Designing a nanobody against a putative phage tail fiber protein

The target, a putative phage tail fiber protein from Alphaproteobacteria: MLLFSPSTCGFYDRRVHSSVPADAIEVSEAERTAALDALEPGLAIVAGPDGKPMVAPVAPEPEIALALVRARRDQLLRDSDYTQLPDVDMDAELRARWAEYRQTLRDLPLSITDGAPADWPVPPVA

The starting nanobody: DVQLQESGGGLVQAGGSLRLSCAASGSILDFLLYGWWRQAPGKEREFVARITINGTIKLADSVKGRFTISIDSAENTLALQMNRLKPEDTAVYYCFAYRLQFYWGQGTQVTVSS

The two are predicted to dock like this:
Amino acid sequence: MLLFSPSTCGFYDRRVHSSVPADAIEVSEAERTAALDALEPGLAIVAGPDGKPMVAPVAPEPEIALALVRARRDQLLRDSDYTQLPDVDMDAELRARWAEYRQTLRDLPLSITDGAPADWPVPPVA
Amino acid sequence: DVQLQESGGGLVQAGGSLRLSCAASGSILDFLLYGWWRQAPGKEREFVARITINGTIKLADSVKGRFTISIDSAENTLALQMNRLKPEDTAVYYCFAYRLQFYWGQGTQVTVSS
Repeated sequence: MLLFSPSTCGFYDRRVHSSVPADAIEVSEAERTAALDALEPGLAIVAGPDGKPMVAPVAPEPEIALALVRARRDQLLRDSDYTQLPDVDMDAELRARWAEYRQTLRDLPLSITDGAPADWPVPPVA
Repeated sequence: DVQLQESGGGLVQAGGSLRLSCAASGSILDFLLYGWWRQAPGKEREFVARITINGTIKLADSVKGRFTISIDSAENTLALQMNRLKPEDTAVYYCFAYRLQFYWGQGTQVTVSS
């Protein structure tokens, strides 16, 4: 029985694979064949809205994509460093919102998933 | 880390045959799709042949009837048998394989003299 996992974007068969992701759903050989037939360089098999395989443009290489996210994260942290200085005249609530924004930035590279664009937080407004 | 290595290229007279092989680090059976592209000097890359894990084969019209693609699981290789070669088949031949992303070999030169 052929399975597809939306989280790994991989195909599995319980008779062949000893470990199958918990989110794997049954798919037909016809569905796998259609996805393979649509594949071309620059494309990848990903999960569609229904959790079934579909073909879509590939994001930049994961190493490069992650490096770009880290670079932008670092710039946004530098731009907001002033909000963390003890001498800045800022009420406690706004200071807490800036701290939360900055923590979201630090955590962002860990939340990057299969080709999805990064979900950049919006800096607080006074 | 996936590495693909082509072999079997070379110089051959028109009408001759060559067999290209592509070895993968790890098991060749781990991939869903395999194939060959080629690039002649001054030309864009051109599809040659592909085979899926379930045995579906597609060939470019220019090579249909002359080229055969296969997976040799015992040898752990992808193969391209090229018969009745013509000068226009002269190119660098790249193997590729797909598992979550495309991987490419470094290429092997095939030269067909008239």

The site runs along a target helix (R32, T33, L36, D37), through a loop (L39 to P41) and into a strand (L43 to I45), with F11 nearby. Numbering is sequential along each chain, not by an antibody scheme. All structures and binding effects come from a prediction model, not from measurement. Each round mutates the parent sequence, the best nanobody so far.

Round 1. In the binder, I28 (CDR1) has no steady contact, while in CDR2, T52 rests on target L36 and N54 hydrogen-bonds to target T33. Does I28T/T52I/N54D damage the interface?

Result: No, predicted binding holds, and the parent stays. All three positions keep their roles. Binder R50 trades hydrogen bonds to the target backbone for a salt bridge with target D37, perhaps an even exchange.

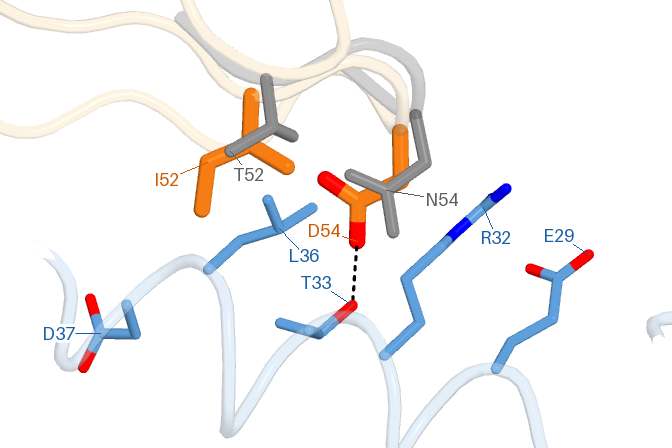
N54D and T52I near target R32, T33, L36 and D37, with old side chains gray, new ones orange and target residues blue. These views use one predicted model apiece and draw its polar contacts as dashes; some don't hold up in repeat predictions, and the text doesn't count them.

Round 2. Binder T52 touches target L36, and F102 (CDR3) lies against target L39, E40 and P41. Does T52K/F102P compromise recognition?

Result: Yes, predicted recognition is severely compromised, with no reliable placement of the binder. Either a charge beside leucine or the loss of the aromatic ring could be responsible.

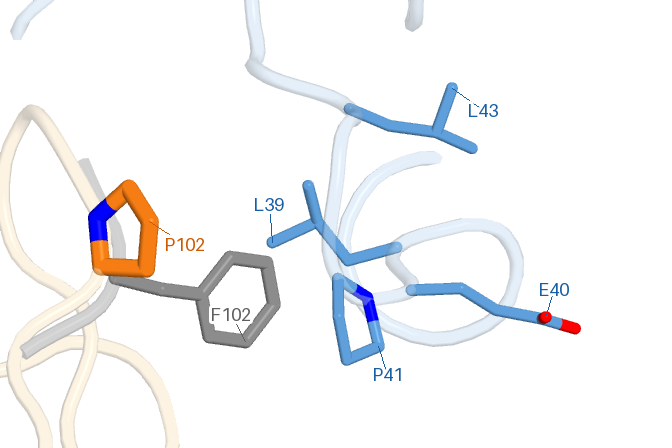
F102P overlaid on the parent's pose, near target L39, E40 and P41.

Round 3. Binder L29 (CDR1) has no steady contact, I53 (CDR2) grazes target R32, and N54 bonds to target T33. Does the L29R/I53V/N54D variant bind less well than the parent?

Result: No, it is predicted to bind better and becomes the parent. R29 and V53 make no lasting contact, but D54 forms a salt bridge with target R32, to which binder T56 also bonds. Binder R50 leaves the target backbone to pair with target D37 and rest on L36. Charge matching plausibly helps, though N54D was also present in the neutral first round and cannot take sole credit.

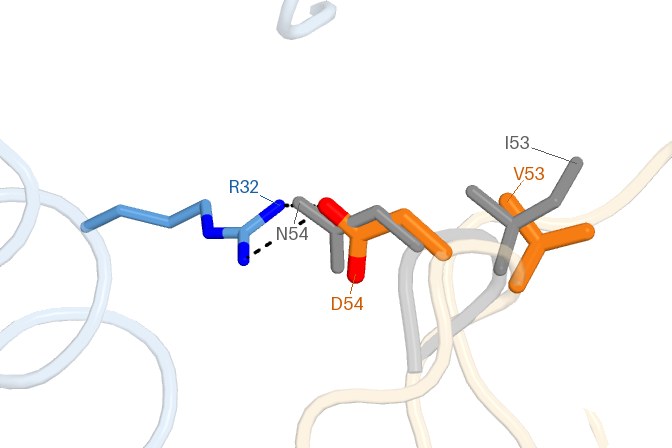
N54D and I53V near target R32, with the old binder overlaid on the new pose.

Round 4. Binder T52 now only brushes target R32 and L36. Does T52L impair binding?

Result: No, modelled binding is left intact, and the parent stays. Leucine settles against both residues, but binder T56 loses its bond to target R32, possibly cancelling the benefit.

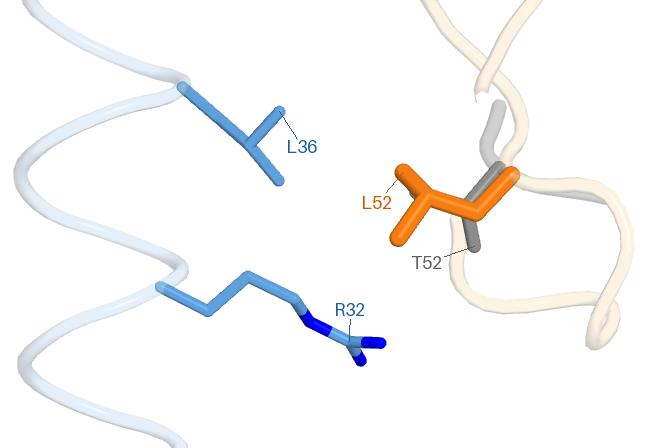
T52L beside target R32 and L36.

Round 5. Binder R50 (CDR2) rests on target L36 and pairs with D37. Does R50Y make the binder stick better?

Result: No, predicted binding is worse. The binder adopts a different pose, with tyrosine against target L43 and P57. Losing the positive charge probably removes an anchor.

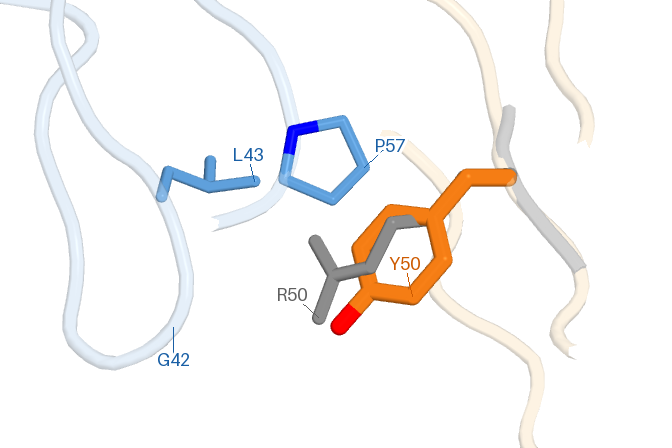
R50Y near target L43 and P57, with the old binder overlaid on the new pose.

Round 6. Binder R50 and K58, both in CDR2, form salt bridges with target D37. Is R50Q/K58R a gain or a loss?

Result: Seemingly a large loss, as the model finds no convincing pose. Glutamine cannot form a salt bridge, and arginine at 58 apparently does not compensate, although the two effects are not separated.

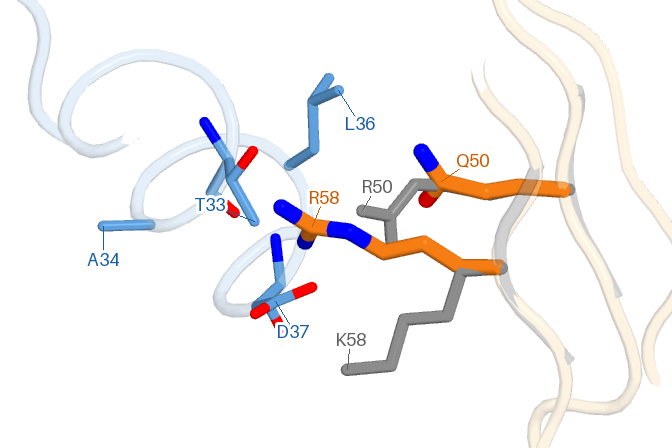
R50Q and K58R overlaid on the parent's pose, near target L36 and D37.

Round 7. Binder R50 again starts out paired with target D37. Does R50E damage the interface?

Result: Yes, predicted binding suffers badly, and no dependable complex emerges. Glutamate would face another acid, likely turning attraction into repulsion.

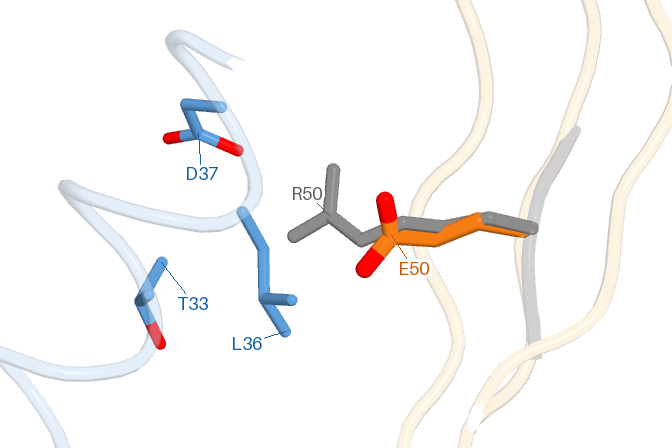
R50E overlaid on the parent's pose, near target T33, L36 and D37.

Round 8. Binder T56 (CDR2) bonds to target R32. Y98 (CDR3) nestles against target L39, A44 and I45 and hydrogen-bonds to the I45 backbone. Does T56S/Y98F compromise recognition?

Result: Yes, modelled recognition falls sharply, leaving the pose uncertain. Serine keeps a hydroxyl and phenylalanine does not, so the backbone bond is the likelier casualty, though neither mutation is tested alone.

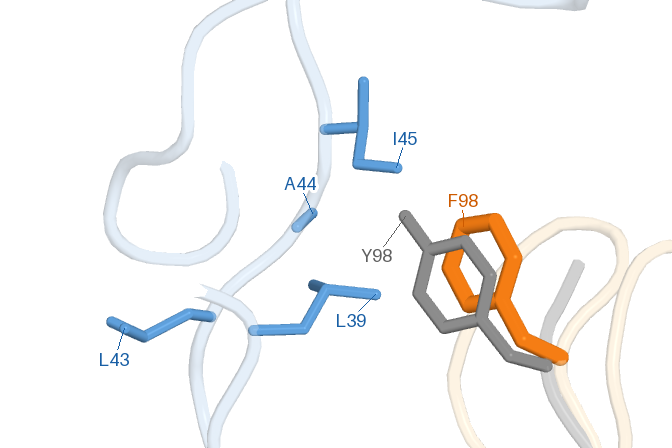
Y98F overlaid on the parent's pose, near target L39, A44 and I45.

Round 9. Binder K58 pairs with target D37, while Y98 and F102 cover the target's loop and strand. Does the K58R/Y98I/F102A variant bind less well?

Result: Yes, it is predicted to bind far less well and cannot be placed reliably. Removing both rings probably strips away much of the hydrophobic contact.

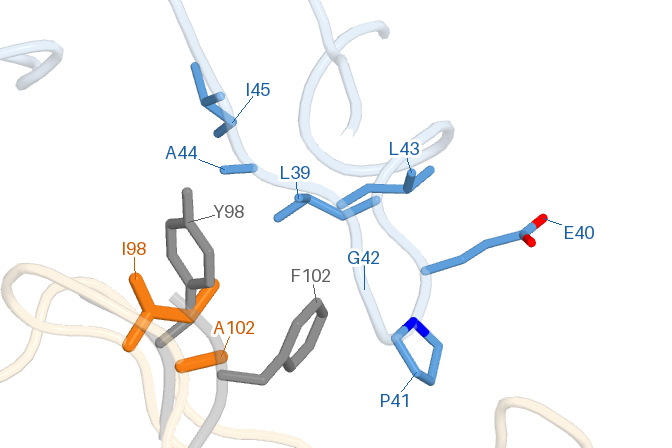
Y98I and F102A overlaid on the parent's pose, near target L39 through I45.

Round 10. Binder R50 contacts target L36 and D37, and T52 lightly touches target R32 and L36. Does R50L/T52V impair binding?

Result: Yes, computed binding is heavily impaired, with no trustworthy pose. Since position 52 tolerates leucine, the missing arginine is the stronger suspect.

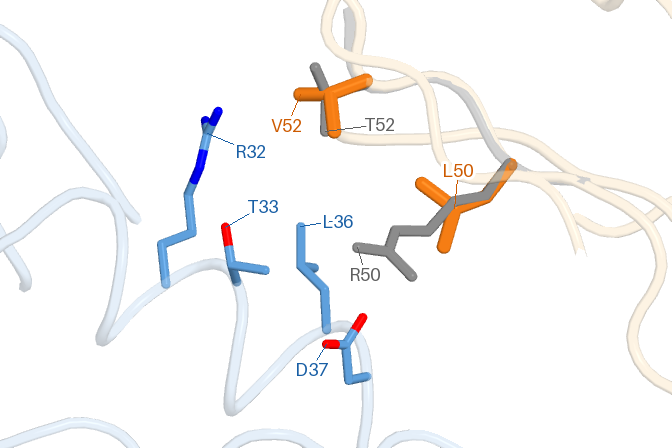
R50L and T52V overlaid on the parent's pose, near target R32, L36 and D37.

Round 11. Binder D54 and T56 both engage target R32, by salt bridge and hydrogen bond respectively. Does D54N/T56S make the binder stick better?

Result: No, it worsens predicted binding. N54 hydrogen-bonds to target R32 and T33, S56 merely skims target D37, and binder K58 loses its salt bridge. Weaker charge pairing may explain the decline.

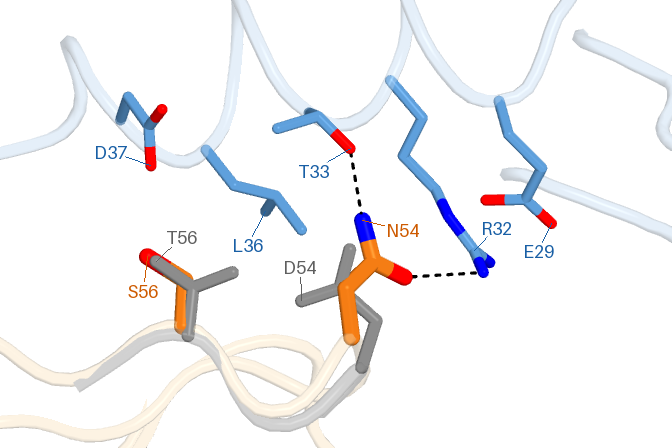
D54N and T56S near target R32, T33 and D37, with the old binder overlaid on the new pose.

Round 12. Binder L33 (CDR1) makes only glancing contact with target L36 and L39. Is L33Y a gain or a loss?

Result: Seemingly a heavy loss, with no credible complex predicted. A rigid ring may be too bulky for this space.

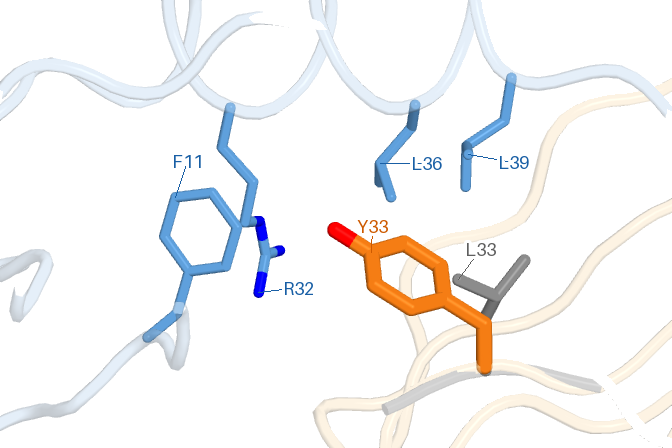
L33Y overlaid on the parent's pose, near target F11, L36 and L39.

Round 13. Binder L33 still sits loosely by target L36 and L39. Does L33K damage the interface?

Result: No, it benefits predicted binding and is carried forward. Lysine hydrogen-bonds to the backbone of both leucines, probably because its slender chain delivers an amine to carbonyls at the helix end. Binder T52, V53 and D54 gain contacts with the helix, while T56 and K58 lose their polar links and R50 slips off target L36.

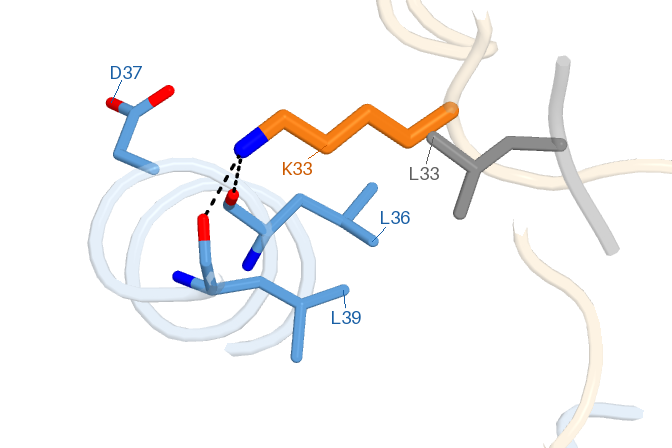
L33K beside target L36, D37 and L39.

Round 14. In this parent, binder T52 rests on target L36. Does T52L compromise recognition?

Result: No, predicted recognition is essentially unaffected, and threonine stays. Leucine makes the same contact, suggesting that extra bulk alone adds little.

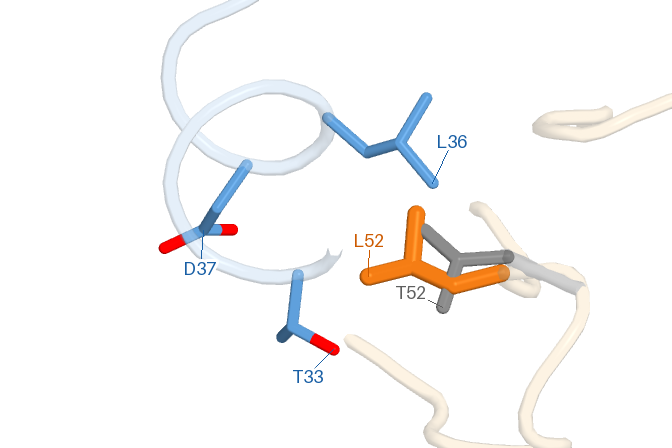
T52L near target T33, L36 and D37.

Round 15. Binder Y98 bonds to the backbone of target I45, and F102 covers target L39 to P41. Does the Y98F/F102Y variant bind less well?

Result: Yes, far less well in the prediction, which yields no settled pose. Both rings survive, so hydroxyl placement seems to matter, whether through its loss at 98, its arrival at 102, or both.

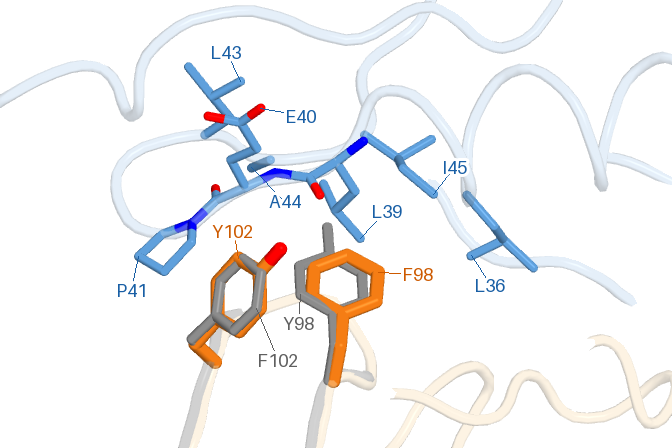
Y98F and F102Y overlaid on the parent's pose, near target L39, P41 and I45.

Round 16. Binder F31 (CDR1) has no steady contact, and T52 touches target L36. Does F31I/T52L impair binding?

Result: No, it improves predicted binding and is kept. I31 stays off the target and L52 rests on target L36. Binder D30 gains a hydrogen bond to target H17, while V53 leaves target R32. Because T52L alone was neutral, F31I appears to make the difference, perhaps by reshaping CDR1.

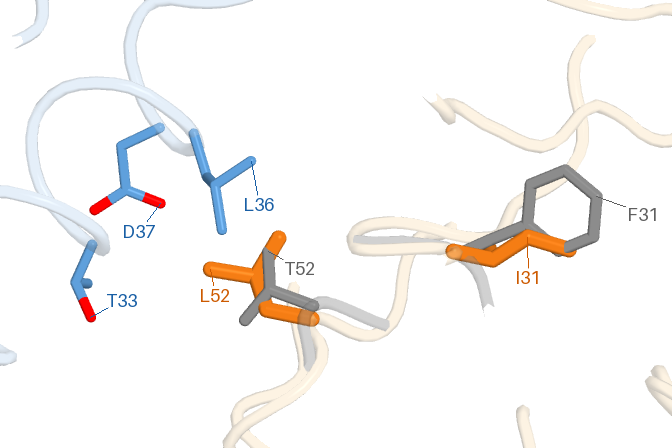
F31I and T52L, shown with target T33, L36 and D37.

The best design carries L29R/F31I/L33K/T52L/I53V/N54D and is predicted to bind far better than the start, with moderate confidence in its interface: DVQLQESGGGLVQAGGSLRLSCAASGSIRDILKYGWWRQAPGKEREFVARILVDGTIKLADSVKGRFTISIDSAENTLALQMNRLKPEDTAVYYCFAYRLQFYWGQGTQVTVSS

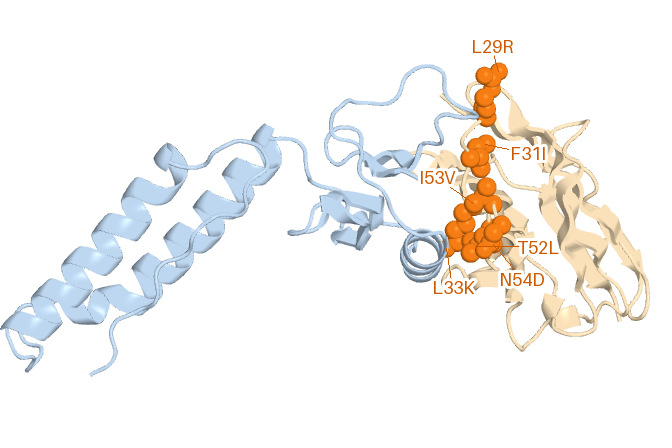
The final complex, with the target pale blue, the binder pale orange and side chains that differ from the start as orange spheres.

For this target, the predictions favor a binder with arginine at 50 facing target D37 and lysine at 33 reaching the backbone of target L36 and L39. They favor keeping Y98, with its bond to target I45, and F102 over the target's loop, although these were only changed in combinations. Binder L32 on target F11 and L36, and W37 and W104 on target P41, supply further hydrophobic contact but were never varied.

Around this core, aspartate suits binder position 54, near target R32 and T33, and position 52 accepts threonine or leucine. Isoleucine at 31 seems to help indirectly, accompanied by binder D30 reaching target H17. The predictions disfavor neutral or acidic residues at 50, tyrosine at 33, and mutations that remove the CDR3 rings or the Y98 hydroxyl.